Scientist: The target is a bacterial HTH hxlR-type domain-containing protein: MTKKISNSEKLFHCPVEATLSQIGGKYKMIILCHLIHDGTLRYNELQKYIPQATAKMLTQQLKELEHDGIIHRKVYPVVPPKTEYSLTERGKTLTDIIHSMRDWGRKYMAGSFEE

The starting binder is an antibody Fv: VH: QVQLQESGPGLVAPSQSLSITCTVSGFDSFHLYINWVRQPPGKGLEWLGMIDFWGDEAYNSALKSRLSISKDNSKSQVFLKMNSLHTDDTARYYCARVYMMTMRYWGQGTTVTVSS VL: DIVLTQSPASLSASVGETVTITCRASGNVGNLLAWYQQKQGKSPQLLVYYTQNLADGVPSRFSGSGSGTQYSLKINSLQPDDFGSYYCQHRYGGYTFGGGTKLEIK

Where do they meet?

Colleague: The site spans helical residues L35 to D38, E45, K48, Y49 and K92 to D103, and loop residues including G39 to R42, E114 and E115. Numbering is sequential along each chain, and residues without a VH or VL label are the target's. Every structure and binding effect here is a model prediction, with no experiment behind it.

Scientist: VH Y99 in CDR-H3 lies against D38, L41 and E45, hydrogen bonding to E45 and the T40 backbone. VL Y92 rests on E114. Predict what VH Y99A + VL Y92K does to complex formation.

Colleague: It is predicted to be disfavoured. The alanine only grazes D38, the lysine finds no steady partner, and the binder shifts. Losing the ring over L41 is a plausible cause, though either mutation could contribute. The starting sequence remains the working design.

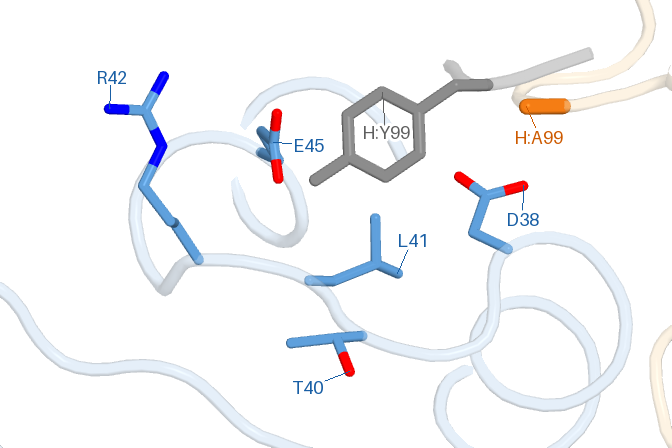
VH Y99A beside D38, T40, L41, R42 and E45, with the old side chain gray, the new one orange and target residues blue. These views use one predicted model apiece and draw its polar contacts as dashes; the discussion ignores those that don't recur across predictions.

Scientist: VH R97 in CDR-H3 hydrogen bonds to the D38 backbone. Does VH R97H + VL Y92H, which also replaces the tyrosine on E114, tend to improve or spoil binding?

Colleague: It is predicted to spoil it badly. No reliable binding arrangement emerges, so there are no new contacts to read. Histidine may be too short to reach that backbone, but this pair cannot assign blame.

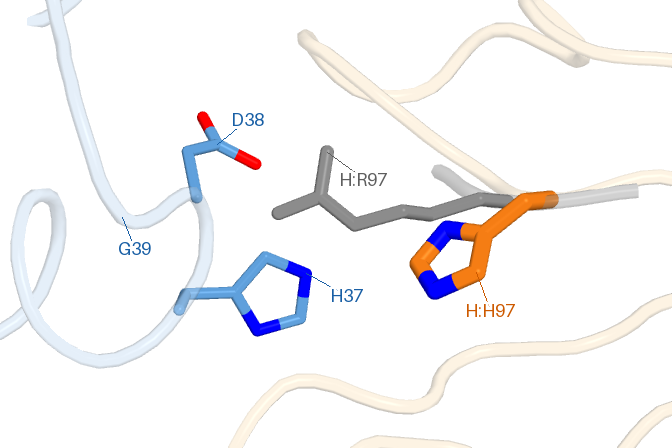
VH R97H near H37, D38 and G39.

Scientist: VH F30 in CDR-H1 leans on K92 and T95. Does VH F30S + VH Y99A, which also removes the ring over L41, gain or lose affinity?

Colleague: It loses a great deal of predicted affinity, and the model cannot place it with confidence. Removing aromatic rings from two separate patches probably leaves too little surface to hold the binder in position.

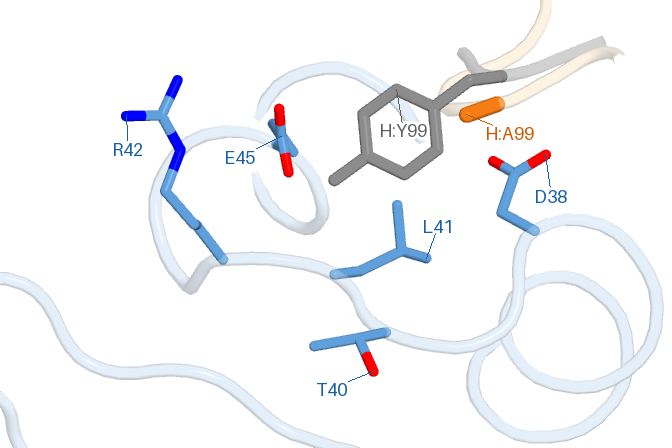
VH Y99A near D38, T40, L41, R42 and E45, with the variant overlaid on the earlier design's pose.

Scientist: Take VH Y99F + VL L32V. The tyrosine bonds to T40 and E45, while the CDR-L1 leucine just brushes E114. What happens to complex formation?

Colleague: It is predicted to be about the same, so the working design stays. Phenylalanine still covers D38, L41 and E45 without either hydrogen bond, and the valine makes no lasting contact. Set beside the alanine variants, this suggests the ring matters more than its hydroxyl.

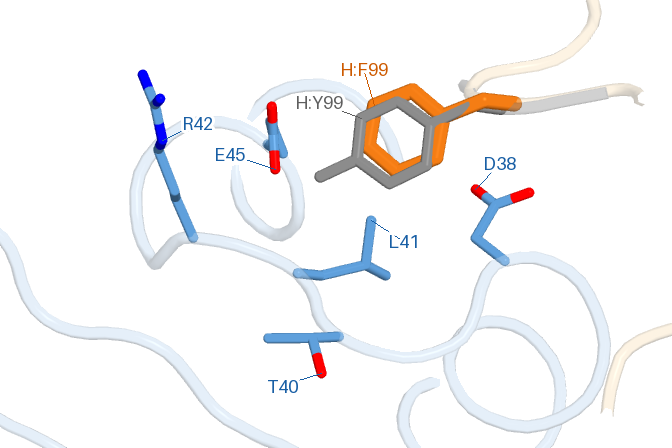
VH Y99F with D38, T40, L41, R42 and E45.

Scientist: Would VH R97T alone, replacing the arginine bonded to the D38 backbone, improve or spoil binding?

Colleague: The prediction is that it spoils it severely, leaving no dependable pose. This time the arginine is the only change. Its long reach and positive charge probably suit a backbone carbonyl on an acidic residue, and threonine offers neither.

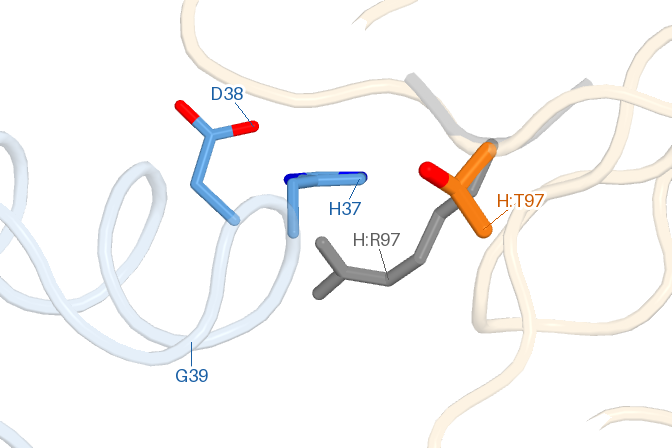
VH R97T near H37, D38 and G39, with the variant overlaid on the earlier design's pose.

Scientist: VH M101 in CDR-H3 contacts the target's Y49 and hydrogen bonds to it through its own backbone. VL N53 in CDR-L2 lies against K48. Does VH M101K + VL N53D gain or lose affinity?

Colleague: It gains predicted affinity and becomes the working design. The lysine still lies on Y49, without the backbone bond, and the aspartate forms a salt bridge with K48. VH M100 also reaches K48 and VL Y49 bonds to E45, although VH Y99 lets go of D38, T40 and L41. The new charge pair is an appealing explanation, but neither mutation appears alone.

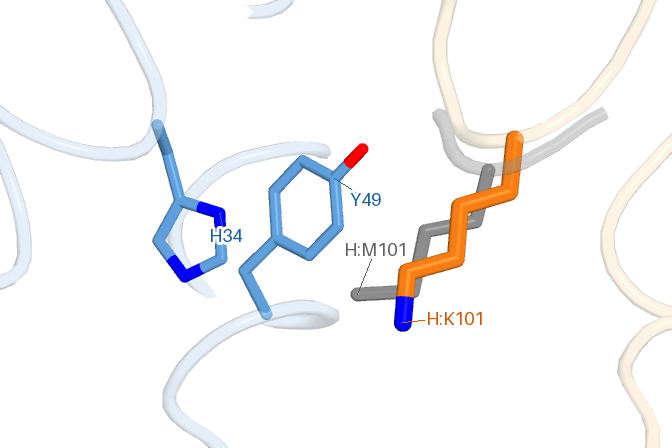
VH M101K with the target's H34 and Y49.

Scientist: VH W54 in CDR-H2 touches I36, H37, T95, I98, H99 and R102, with a hydrogen bond to H37. How does VH W54L affect complex formation?

Colleague: It is predicted to be disfavoured. Leucine keeps only H99 and R102, and the neighbouring VH F53 leaves T95 and picks up H37. The broad indole seems to bridge two helices in a way that a smaller side chain cannot.

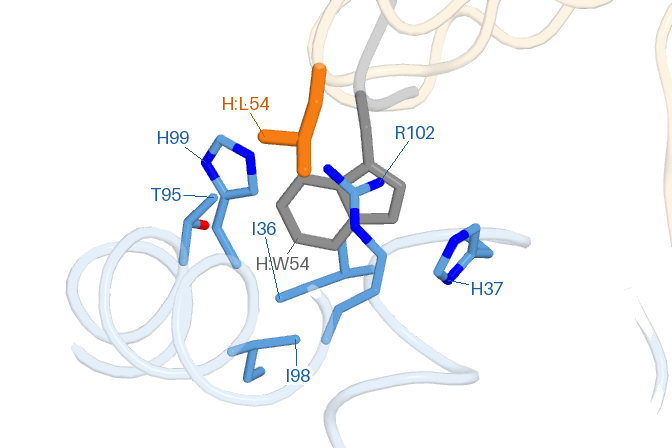
VH W54L among I36, H37, T95, I98, H99 and R102.

Scientist: VH F53 sits on I36 and T95, and VL D56 in CDR-L2 forms a salt bridge with R42. Is VH F53Y + VL D56S likely to improve or spoil binding?

Colleague: It is expected to spoil it. Tyrosine keeps the same partners, but serine loses R42. VH W54 also trades its H37 bond for one to the T95 backbone. The missing salt bridge may be the cost, though the added hydroxyl cannot be cleared.

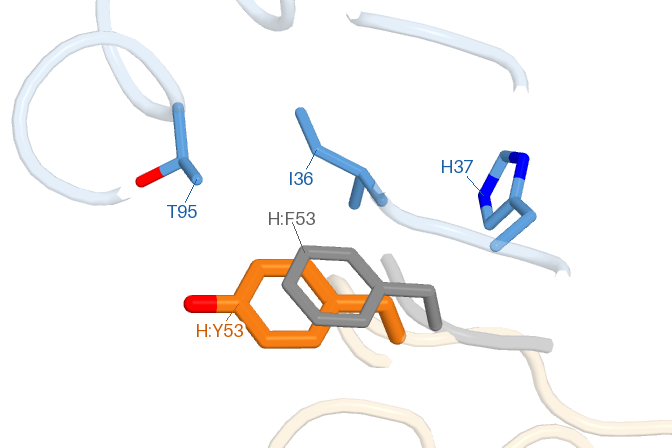
VH F53Y with I36, H37 and T95.

Scientist: VL Y49, a framework residue, now hydrogen bonds to E45. Does VL Y49K gain or lose affinity?

Colleague: It loses predicted affinity, even though the lysine makes a salt bridge with E45. VH W54 slips off T95 and VH M100 off K48. An exposed charge pair may not repay the loss of the ring, particularly with the positive K48 nearby.

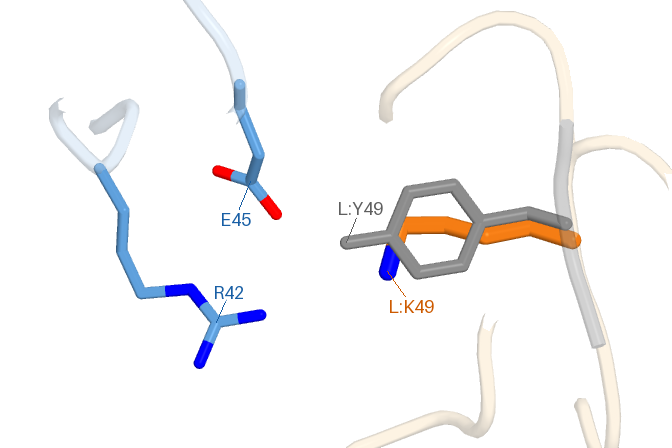
VL Y49K near R42 and E45.

Scientist: Consider VH W54Y + VH M100Y. The tryptophan bridges I36 and H37 to the T95–R102 helix. The CDR-H3 methionine touches L41, E45, K48 and Y49, and its backbone bonds to D38. What is the outcome for complex formation?

Colleague: It is predicted to be strongly disfavoured, with no trustworthy pose. Tyrosine may cover too little in place of tryptophan, or be too rigid in place of methionine. The two effects cannot be separated.

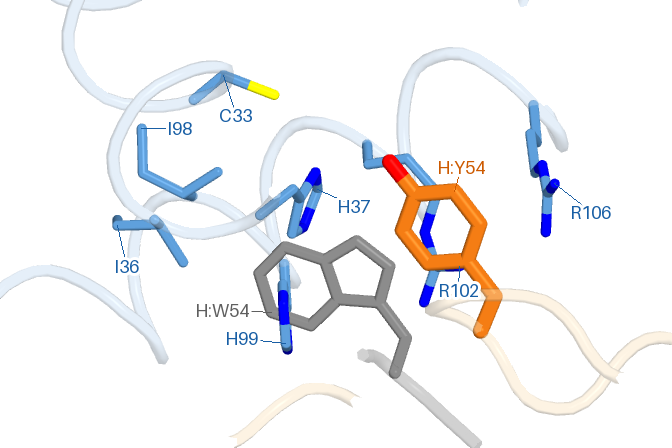
VH W54Y among C33, I36, H37, I98, H99, R102 and R106.

Scientist: In the working design, VH F30 rests on K92 and VL Y49 bonds to E45. Does VH F30W + VL Y49R improve or spoil binding?

Colleague: It is predicted to spoil it badly. Tryptophan still touches only K92, while arginine puts a positive charge close to K48. VH Y99 regains D38 and T40, but VH R97 loses its D38 bond, and VH M100 and VL Y50 both leave K48. Repulsion would fit the earlier lysine result, though the bulkier tryptophan may share the blame.

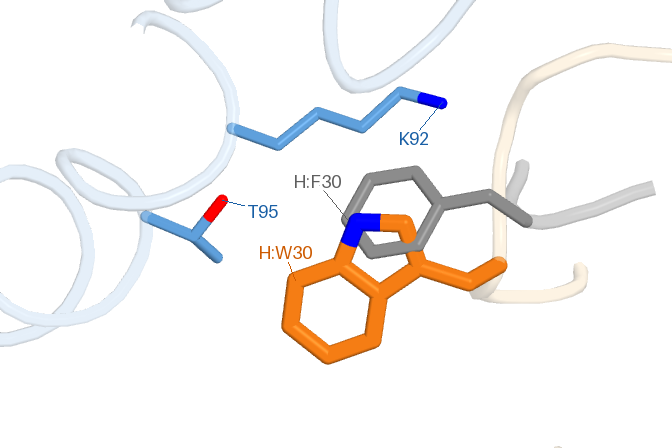
VH F30W with K92 and T95.

Scientist: VH F53Y + VH R97L changes the ring on I36 and T95 and the arginine bonded to D38. Is affinity gained or lost?

Colleague: The model predicts a large loss. Leucine holds nothing steadily, and the tyrosine moves to H37 and bonds to D38. CDR-H1 rearranges too, making new contacts as VH F30 leaves K92 and VH H31 loses its I36 bond. Since threonine alone at VH 97 is so damaging, the missing arginine is the likelier cause.

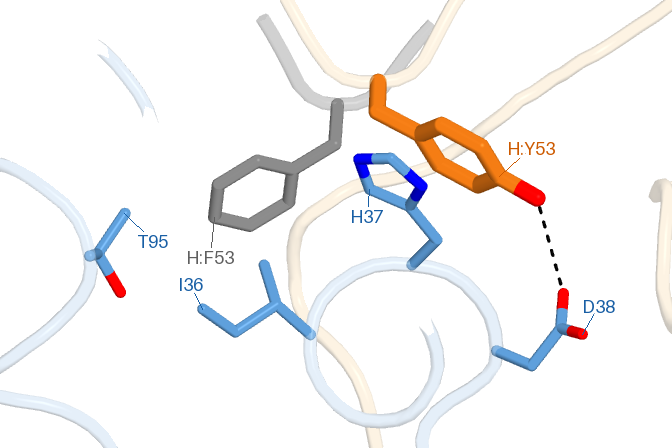
VH F53Y with I36, H37, D38 and T95.

Scientist: What does VH F53V, replacing that same ring on I36 and T95, do to complex formation?

Colleague: It is predicted to be strongly favoured, and this becomes the working design. Valine nestles against I36 and H37. VH F30 regains T95, and VH W54 swaps its H37 bond and its packing on T95 for hydrogen bonds to the T95 side chain and backbone. A compact side chain probably lets those two aromatic residues settle better against the helix.

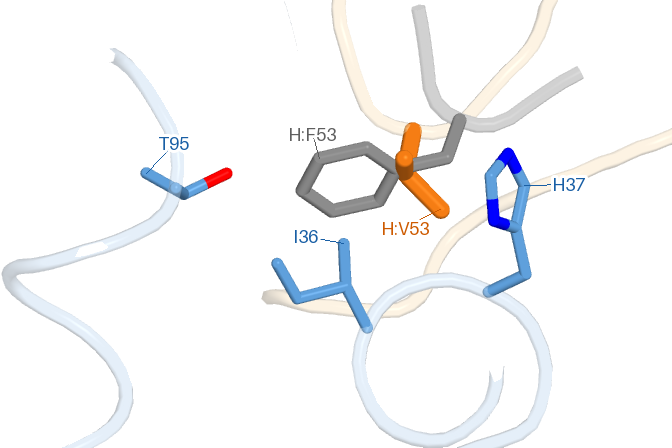
VH F53V with I36, H37 and T95.

Scientist: In CDR-L1, VL N31 has no steady partner and VL L32 only skims E115. Does VL N31R + VL L32P improve or spoil binding?

Colleague: It is predicted to improve it, and both mutations join the working design. Arginine forms a salt bridge with E114, lies against P51 and bonds to the K48 backbone. Proline just grazes E114 and E115, while VH K101 gains E115. The arginine plausibly ties down the acidic tail, although proline may help by shaping the loop.

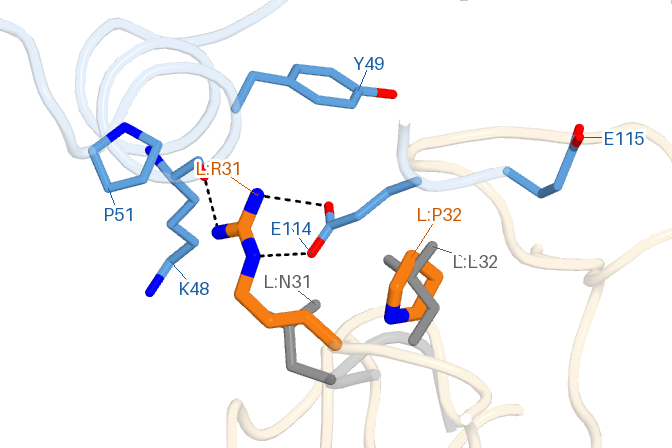
VL N31R + VL L32P with the target's K48, Y49, P51, E114 and E115.

Scientist: VH F30 now covers K92 and T95, and VL Y50 in CDR-L2 lies on the target's K48 and Y49. Does VH F30L + VL Y50K gain or lose affinity?

Colleague: It loses heavily in predicted affinity. Leucine keeps only K92, and lysine exchanges the ring's packing for a bond to the K48 backbone. VH V53 leaves I36, and VH W54 gives up its T95 bonds for H37. Both patches seem to prefer their rings, though their shares are unknown.

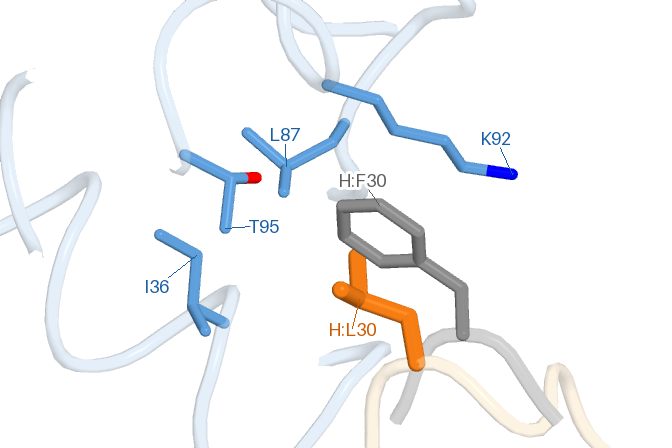
VH F30L with I36, L87, K92 and T95.

Scientist: Which design comes out best overall?

Colleague: The one carrying VH F53V + VH M101K + VL N31R + VL L32P + VL N53D. It is predicted to bind far better than the start, with a confidently modelled interface.

Its sequence is: VH: QVQLQESGPGLVAPSQSLSITCTVSGFDSFHLYINWVRQPPGKGLEWLGMIDVWGDEAYNSALKSRLSISKDNSKSQVFLKMNSLHTDDTARYYCARVYMKTMRYWGQGTTVTVSS VL: DIVLTQSPASLSASVGETVTITCRASGNVGRPLAWYQQKQGKSPQLLVYYTQDLADGVPSRFSGSGSGTQYSLKINSLQPDDFGSYYCQHRYGGYTFGGGTKLEIK

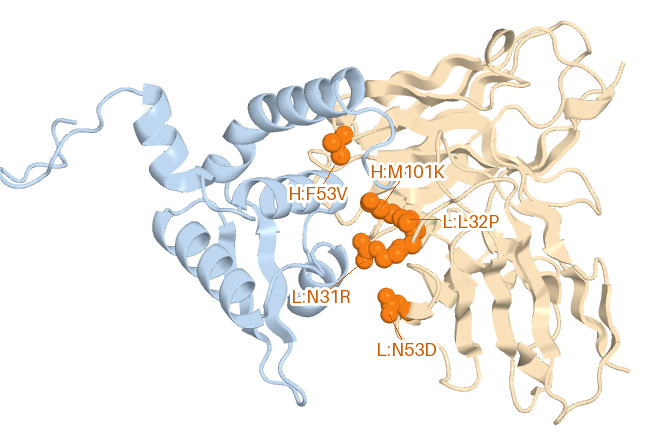
The whole final complex, with the target pale blue, the binder pale orange and side chains that differ from the start as orange spheres.

Scientist: So what does this target want from a binder?

Colleague: The predictions favour tryptophan at VH 54 between the helices, a compact valine at VH 53 on I36 and H37, and arginine at VH 97 reaching the D38 backbone. Tyrosine is preferred over lysine at VL 49. Single mutations support each of these.

Paired mutations suggest, less firmly, keeping phenylalanine at VH 30, methionine at VH 100, and rings at VH 99 and VL 50. They also favour matching charges, with aspartate at VL 53 facing K48, and arginine at VL 31 and lysine at VH 101 near E114 and E115.

The predictions argue against shortening VH R97, shrinking VH W54, placing a large ring at VH 53, and swapping the VL tyrosines beside K48 for positive side chains, even where that creates a salt bridge.